User: A tryptophan on one of the target's helices is the most distinctive residue of this site. The target is a DUF3892 domain-containing protein from Vagococcus, and the binder is a nanobody, numbered sequentially along its chain.

Target: MEEQITHIRKRQVSNHSTESIYEVLLDSGDTLSVPTLLDYLSWGFCYYFIDASNRPVQIEACHPIYKDSFIQSKNVNTIQDHLLLLPSF

Starting binder: QVQLQESGGGLVQAGGSLRLTCALSERTSSLYALGWFRQPPGKEREFVASLRVSDGRTHYTDSVKGRFTISRDNAENTLYLQMNSLKTEDTAVYYCAALRLRPSSDGDPLTYWGQGTQVTVSS

Structure prediction before any mutation:
Amino acid sequence: MEEQITHIRKRQVSNHSTESIYEVLLDSGDTLSVPTLLDYLSWGFCYYFIDASNRPVQIEACHPIYKDSFIQSKNVNTIQDHLLLLPSF
Amino acid sequence: QVQLQESGGGLVQAGGSLRLTCALSERTSSLYALGWFRQPPGKEREFVASLRVSDGRTHYTDSVKGRFTISRDNAENTLYLQMNSLKTEDTAVYYCAALRLRPSSDGDPLTYWGQGTQVTVSS
């Protein structure tokens, strides 16, 4: 049902934003592009990561009107999205 | 490529039931998921229910949870949506859909769509 994201790939840009994430690695060993992950999210499938406090945090899609869609932590209540703290691969 | 054909739509009174059927042109082994979406009058198409091919797990949008059931035939060429306790807000064109297992490097679309079947729920 739910699948875990363990690693991320980010574009090298000046801002440190979840908008820069373009691929994820799942605990299954599978790699998904963010466009594919956005499609899977739109079908009701759940994805999560484990944050620094060892808690599962769900992923959500964000669809801004004038920019490309991206993934982020659900219900982010901090300045920095902890999804960005996952290791690179 | 997968072709999808819906049937079973129609007019039904609120509180009633309908069963939608989707015939698939081929077996589902190359697919990640099968699903139902709907487009209410004047609105964008919205998610209703999905079934993951690998393990059979299902997901539902909140407004249909407990009333609708997605399932498939063991022969795996047919997808169903059993709709119970229908409400007027369930009125929509319902679409069967299939989602590919992997991002396509060959240019094929990730999602295949049926033509849609009208469901009208009268008060």

How do they meet?

Model: Every structure and binding outcome here is computed, not measured. The target's Trp43 lies against binder Ala33, Phe37, Phe47, Ser50, Ala97 and Leu99. Nearby, binder Tyr32 rests on the target's Tyr40 and Phe45 and hydrogen-bonds to its Tyr47.

User: For the first trial, I'm thinking about Leu34Gln, Ala97Glu and Pro103Asp in the binder. Worth it?

Model: Probably not; binding is predicted to fall. In CDR3, Asp103 hydrogen-bonds to target Thr36, which the proline only leaned on, but binder Leu101 loses its backbone bond to target Tyr40. Position 34 still just grazes target Trp43, while Glu97 puts a charge against that ring, plausibly a costly move.

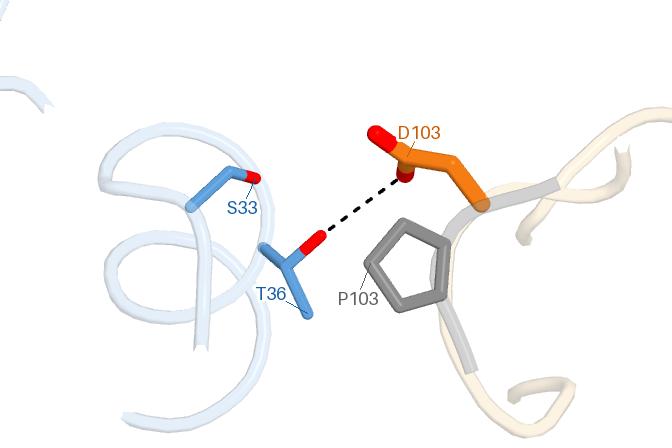
Pro103Asp near target Ser33 and Thr36, with the old side chain gray, the new one orange and target residues blue. Each close-up shows one of several predicted models, with close polar atoms joined by dashes; the text follows the consensus of the predictions, so the two can differ.

User: Classify Leu101Phe with Arg102Lys: affinity-enhancing, affinity-reducing or neutral?

Model: Neutral, by prediction. In CDR3, Phe101 gives up the backbone bond to target Tyr40, and Lys102 skims that ring as the arginine did. Binder Pro103 gains contact with it, perhaps compensating.

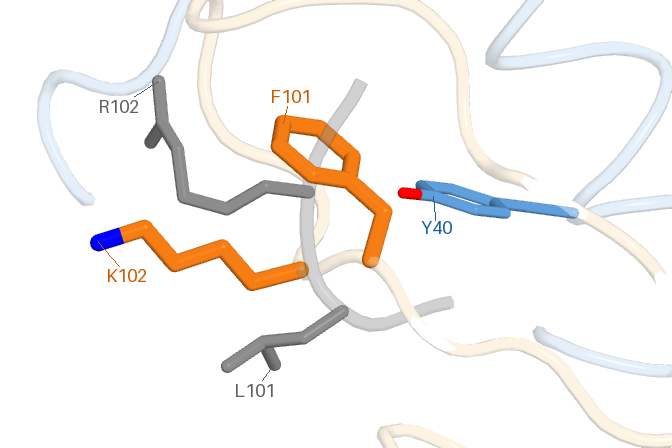
Leu101Phe and Arg102Lys beside target Tyr40, with the old binder overlaid on the new pose.

User: Does Ala97Glu with Leu99Glu bind more tightly than the current lead?

Model: No; predicted binding is far weaker. Both original CDR3 residues touch target Trp43, and Leu99 also meets target Tyr40. The variant has no reliable placement, probably because burying carboxylates against aromatic rings strips their water without supplying a charged partner.

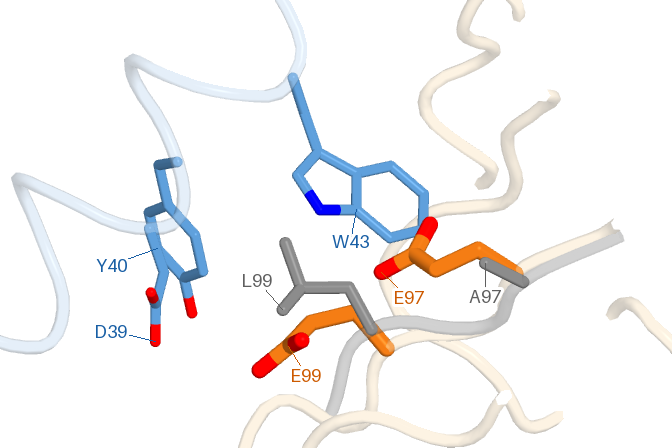
Leu99Glu and Ala97Glu overlaid on the earlier pose, near target Asp39, Tyr40 and Trp43.

User: Are Tyr32Leu and Ser105Arg worth making?

Model: Not for binding; no change is expected. In CDR1, leucine keeps the contact with target Tyr40 and Phe45 but has no hydroxyl for target Tyr47. Position 105 makes no lasting contact either way. Hydrophobic contact seems to suffice at 32 in this design.

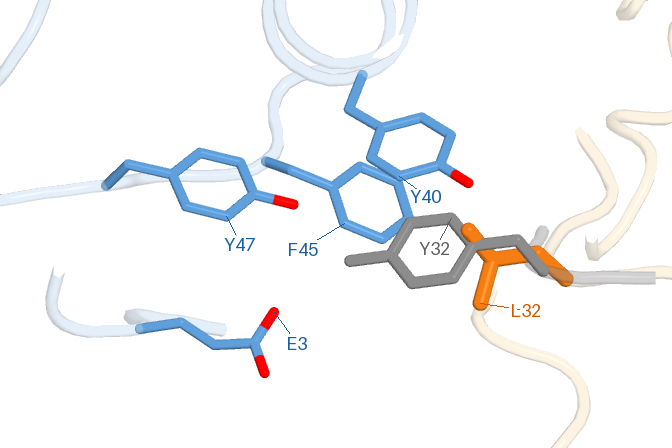
Tyr32Leu among target Glu3, Tyr40, Phe45 and Tyr47.

User: How would you classify Arg57Lys, Ser104Gly and Leu110Glu together?

Model: Affinity-enhancing in the prediction, so this becomes the current lead. In CDR2, position 57 trades contact with target Met1 for a light touch on Glu2. Glu110 leaves target Asp39, binder Pro109 takes its place, and position 104 stays clear. Other contacts disappear, including binder Tyr32's hydrogen bond, so the gain has no obvious source.

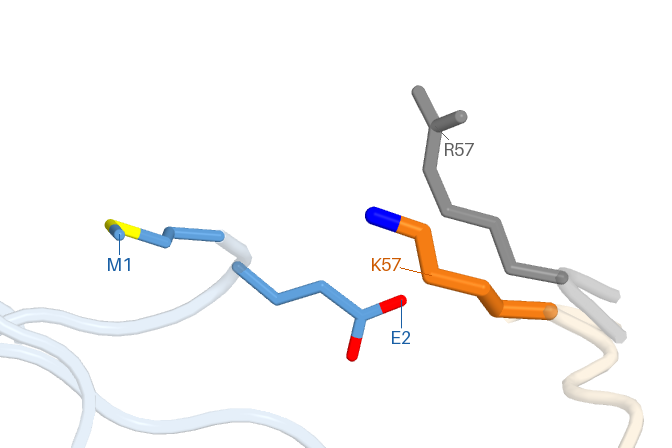
Arg57Lys near target Met1 and Glu2.

User: Does adding Lys57Phe and Ala97Trp tighten binding?

Model: No; it is predicted to weaken sharply. Lys57 only brushes target Glu2, whereas Ala97 sits against target Trp43. No convincing complex emerges, and a likely reason is that a bulky indole at 97 takes the space the target's ring needs.

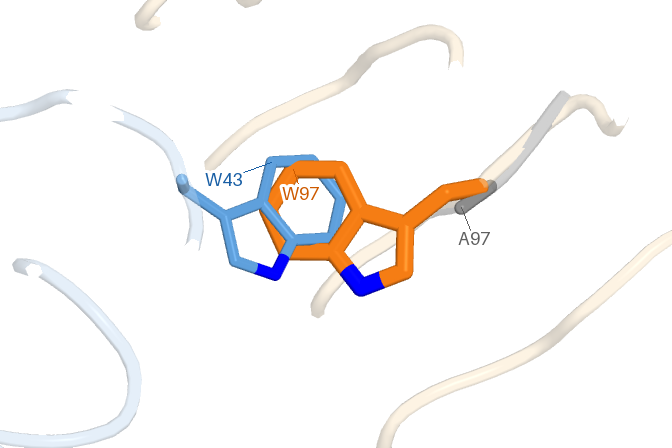
Ala97Trp overlaid on the earlier pose, beside target Trp43.

User: What about Thr28Ile and Asp55Asn? Worth it?

Model: Probably, yes. A gain in binding is predicted, and both swaps join the current lead. Neither position, in CDR1 and CDR2 respectively, touches the target steadily before or after, so contacts don't explain it. Removing a negative charge might help near an acidic target, but that is conjecture.

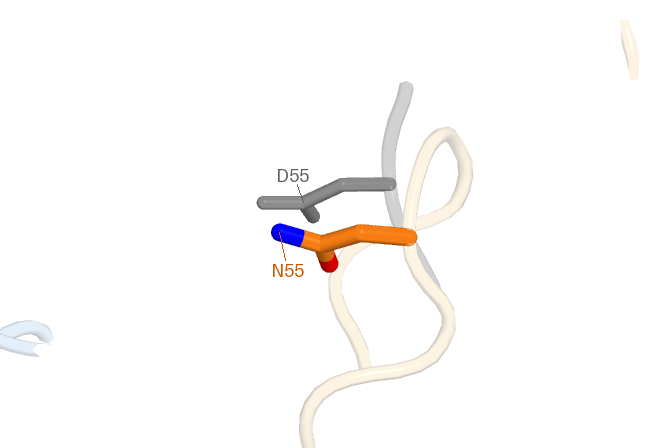
Asp55Asn, with no target residue close enough to draw.

User: Which class does Leu34Asp with Ala97Ile fall into?

Model: Strongly affinity-reducing, as modelled. Leu34 grazes target Trp43 and Ala97 lies against it, but the variant cannot be placed with confidence. Isoleucine may crowd the ring, and aspartate at a normally inward-facing position may unsettle the nanobody's core.

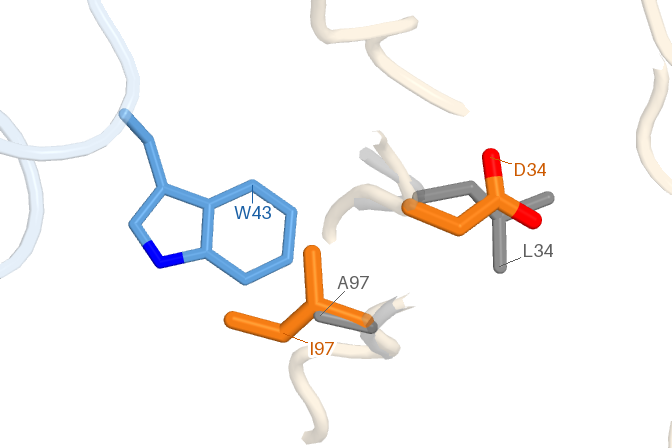
Ala97Ile and Leu34Asp overlaid on the earlier pose, near target Trp43.

User: Would Leu99Thr with Thr111Phe bind more tightly than the current lead?

Model: No; much weaker binding is expected. Thr99 keeps leucine's contacts with target Tyr40 and Trp43 and adds a hydrogen bond to that tyrosine. Position 111 goes from skimming target Trp43 to pressing on it, Asp39 and Tyr40. These added contacts don't explain the loss, and show that more contact need not mean a better fit.

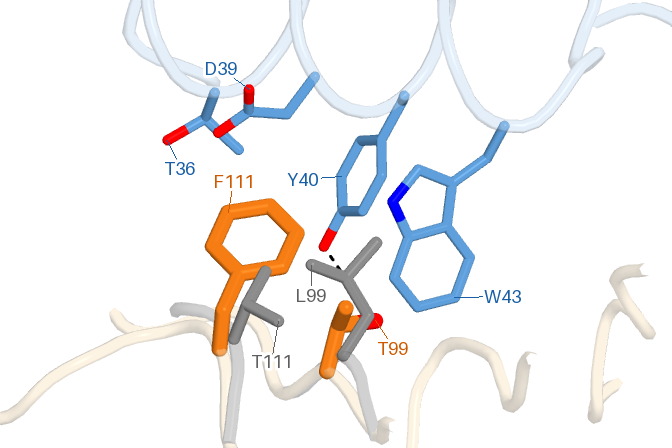
Leu99Thr and Thr111Phe near target Asp39, Tyr40 and Trp43, with the old binder overlaid on the new pose.

User: Is it worth pairing Tyr32Leu with Lys57Arg?

Model: Probably not; predicted binding drops. Leu32 keeps target Tyr40 but loses Phe45. Lys57, which rests on target Met1 in the current lead, becomes an arginine only loosely touching Met1, Glu3 and Phe45. Either loosening could be responsible.

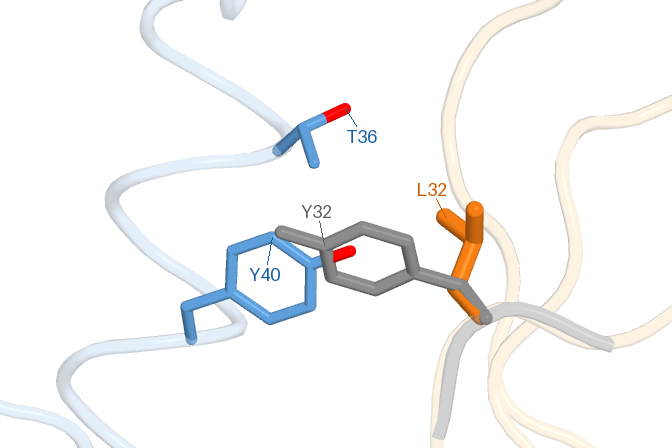
Tyr32Leu near target Thr36 and Tyr40, with the old binder overlaid on the new pose.

User: Classify the combination of Ala33Ile, Arg52Lys and Leu101Ile.

Model: Affinity-reducing, with a large predicted loss. In CDR1, Ile33 adds target Tyr40 to alanine's contacts with Trp43 and Phase45's neighboring ring, and Ile101 also closes on that tyrosine, while binder Tyr32 loses it. Lys52 stays on target Phe45 but drops arginine's salt bridge to Glu3. Crowding at 33 is plausible, though not isolated.

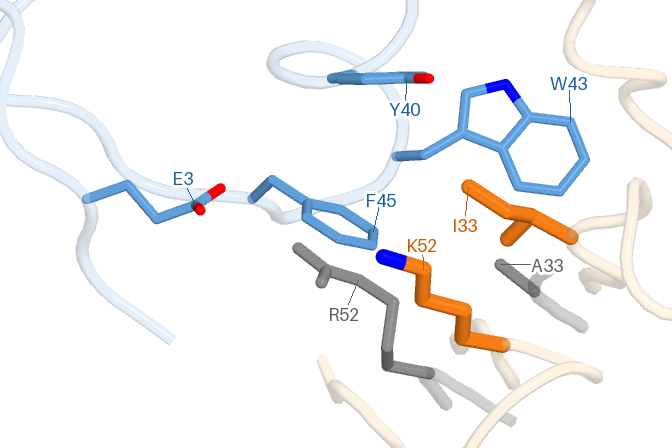
Ala33Ile and Arg52Lys among target Glu3, Tyr40, Trp43 and Phe45.

User: Does Leu99Ala with Pro109Gly bind more tightly?

Model: Yes, tighter binding is predicted, making this the current lead. Ala99 still reaches target Tyr40 and Trp43. Gly109 replaces proline's contact with target Thr36 and Tyr40 with a backbone hydrogen bond to Thr36, and binder Tyr32 gains hydrogen bonds to target Glu3 and Tyr47. Less bulk and a freer backbone may together let CDR3 settle better.

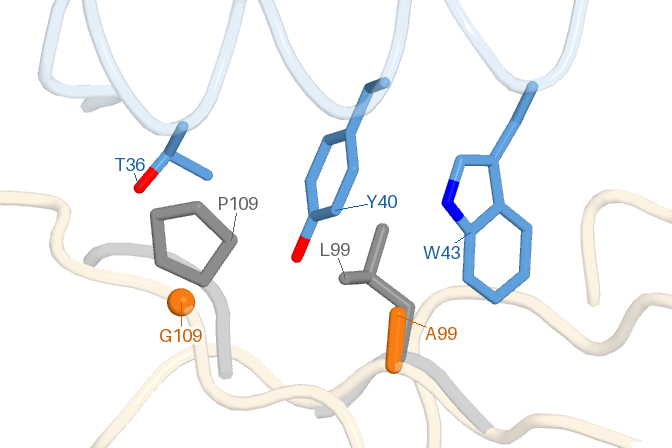
Leu99Ala and Pro109Gly near target Thr36, Tyr40 and Trp43, with the old binder overlaid on the new pose.

User: Are Tyr32Leu and Leu101Val worthwhile on this design?

Model: Probably not; binding is predicted to fall steeply. Binder position 32 retains target Tyr40 but loses the bonds to Glu3 and Tyr47. Leu101 now spans the target's Asp30, Leu32 and Tyr40, whereas the shorter valine hardly reaches Tyr40. Both positions seem to have acquired roles that they lacked when earlier swaps were tolerated.

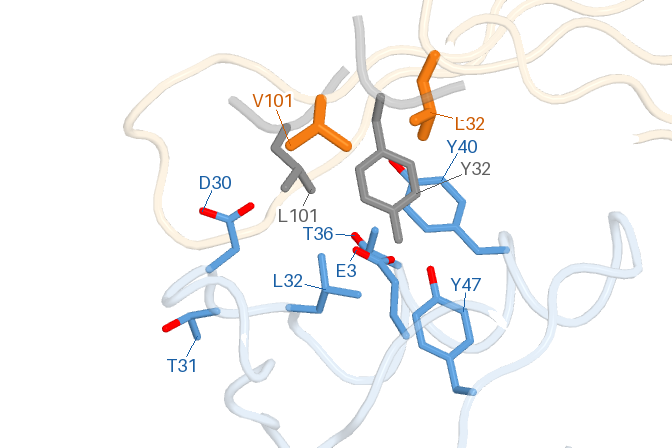
Tyr32Leu and Leu101Val near target Glu3, Asp30, Leu32, Tyr40 and Tyr47.

User: How does Tyr32Leu with Ala99Leu classify?

Model: As markedly affinity-reducing in the prediction. The binder's Leu32 loses the tyrosine's hydrogen bonds and scarcely meets target Tyr40. Leu99 adds target Phe45 to alanine's contacts, but binder His59 loses its bond to the backbone of target Gly44. The extra bulk may disturb the seating, although the missing hydroxyl could matter as much.

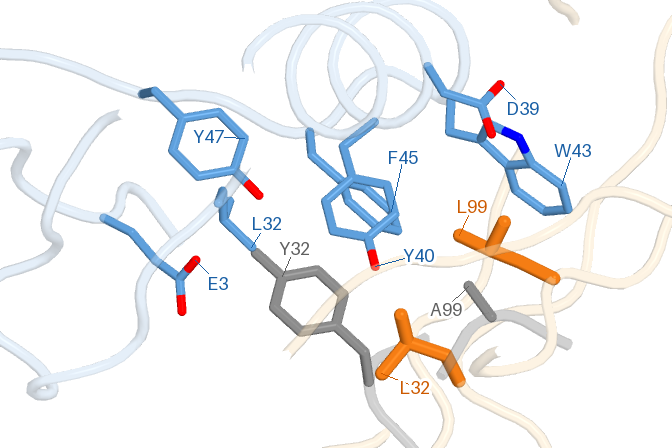
Ala99Leu and Tyr32Leu near target Glu3, Tyr40, Trp43, Phe45 and Tyr47.

User: Do Ala33Lys, Asp106Arg and Gly107Tyr give a tighter binder than the current lead?

Model: No; modelled binding is far weaker. Lys33 keeps target Trp43 but loses Phe45. Arg106 removes a like-charge pairing with target Glu23 without finding a partner, and Tyr107 loses glycine's backbone bonds to target Ser33 and Thr36. A charge beside the tryptophan and a detached CDR3 tip could both contribute.

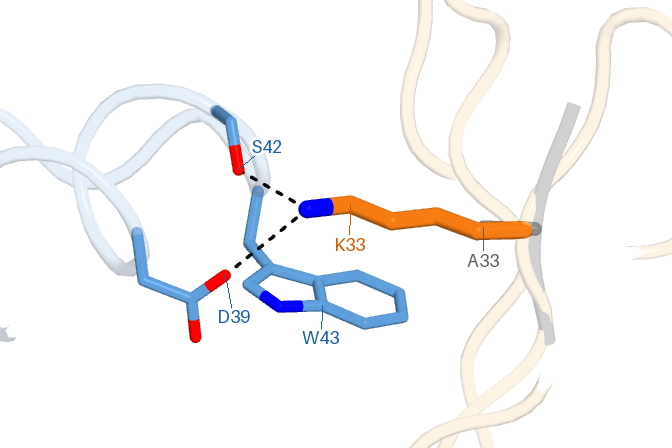
Ala33Lys near target Asp39, Ser42 and Trp43, with the old binder overlaid on the new pose.

User: I'm thinking about Arg52Lys, Asp106Asn and Gly107Ser. Worth it?

Model: Not for binding; the prediction is essentially unchanged. This time Lys52 preserves both the salt bridge to target Glu3 and the contact with Phe45. Asn106 removes the like charge near target Glu23. Ser107 bonds to the backbone of target Thr31 instead of Ser33 and Thr36, which binder Asp108 now engages. The loop appears to exchange one bonding pattern for a comparable one.

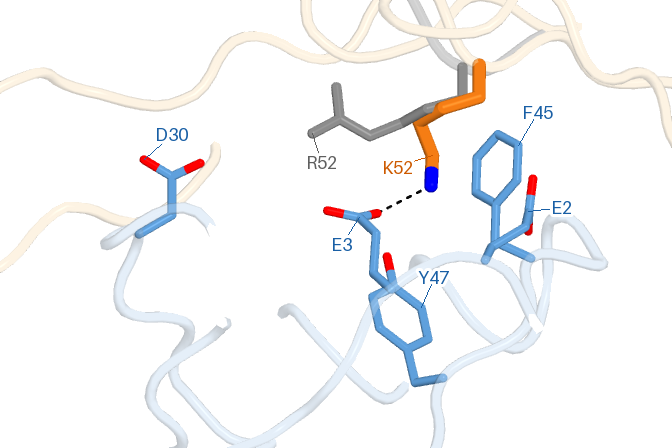
Arg52Lys near target Glu2, Glu3, Asp30, Phe45 and Tyr47.

User: Classify Ala33Val with Gly109Val.

Model: Affinity-reducing, and heavily so by prediction. Val33 still touches target Trp43 and Phe45, but the binder shifts. The backbone bond from 109 moves from target Thr36 to Asp39, binder Asp108 approaches that same acid, and binder Tyr32 loses its hydrogen bonds. Branched side chains may be too bulky at one or both positions.

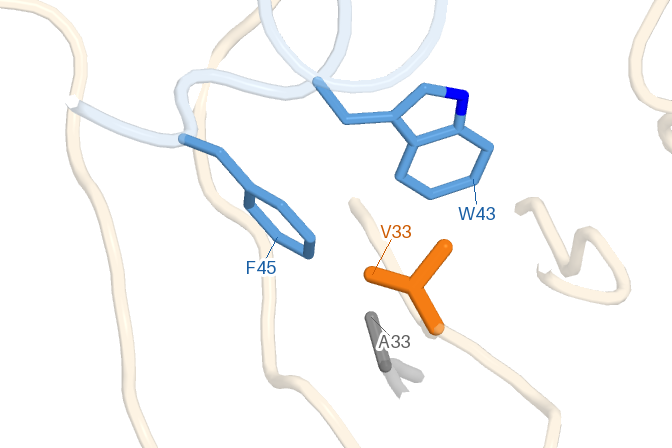
Ala33Val against target Trp43 and Phe45.

User: Does Gly35Pro with Ser50Asp bind more tightly?

Model: No; a large loss is expected. Pro35 presses on target Trp43 and Phe45, where glycine only grazed the tryptophan. In CDR2, Asp50 keeps target Phe45 but loses serine's contact with Trp43, including the hydrogen bond to its backbone. Aspartate probably cannot replace the hydroxyl as a donor, and proline may distort its strand.

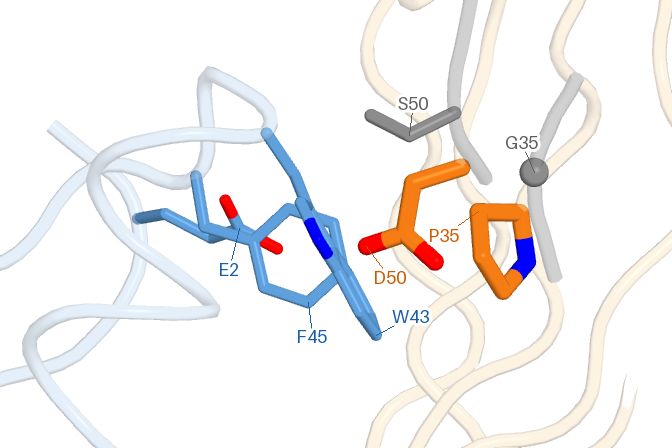
Ser50Asp and Gly35Pro near target Glu2, Trp43 and Phe45.

User: Would Tyr32Gly and Arg52His be worth it?

Model: Probably not; predicted binding falls a long way. Gly32 gives up target Glu3, Tyr40 and Tyr47, while His52 keeps target Phe45 without the salt bridge to Glu3. Both swaps thus release the same glutamate, which suggests it is a useful anchor.

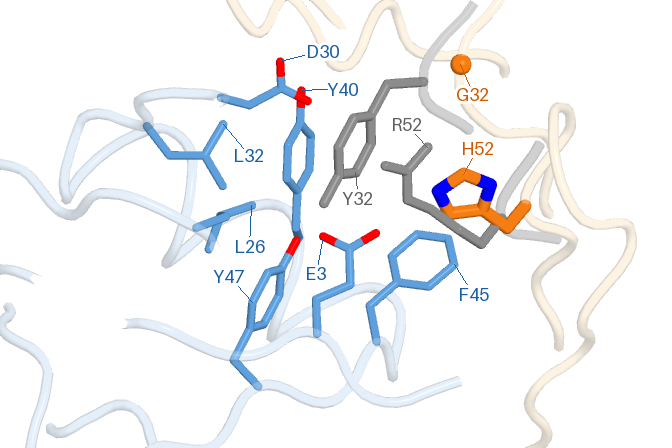
Arg52His and Tyr32Gly near target Glu3, Tyr40, Phe45 and Tyr47.

User: Which design comes out best overall?

Model: The one carrying Thr28Ile, Asp55Asn, Arg57Lys, Leu99Ala, Ser104Gly, Pro109Gly and Leu110Glu. It is predicted to bind far better than the start, with a confidently modelled interface.

Final binder: QVQLQESGGGLVQAGGSLRLTCALSERISSLYALGWFRQPPGKEREFVASLRVSNGKTHYTDSVKGRFTISRDNAENTLYLQMNSLKTEDTAVYYCAAARLRPGSDGDGETYWGQGTQVTVSS

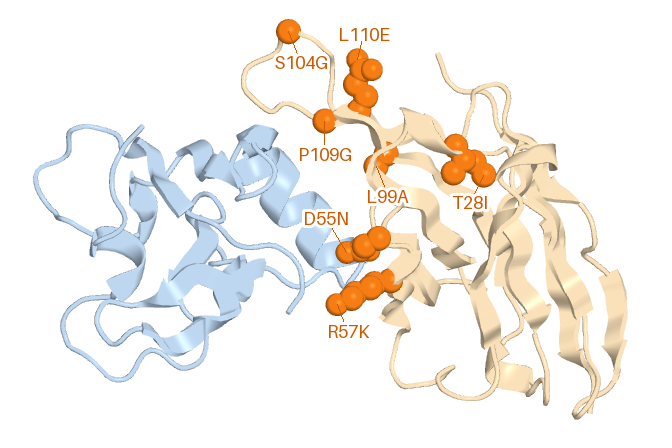
The final complex, with the target pale blue, the binder pale orange and the side chains that differ from the start as orange spheres.

User: So what does this target want from a binder?

Model: The predictions favor room for its Trp43, with neighboring contacts to its Tyr40 and Phase45. On the binder, that means alanines at 33, 97 and 99, the framework's Phe37 and Phe47, and Ser50 bonding to the tryptophan's backbone.

Around that center, they favor binder Tyr32 bonding to target Glu3 and Tyr47, a long positive side chain at 52 for that glutamate, and His59 against target Gly44. In CDR3, they favor leucine at 101, small residues at 107 and 109, and hydrogen bonds to target Ser33 and Thr36.

Because the swaps come in groups, individual preferences remain inferences. Still, the predictions argue against adding charge or bulk around the target's tryptophan, and against assuming that a swap tolerated early stays harmless once the interface changes.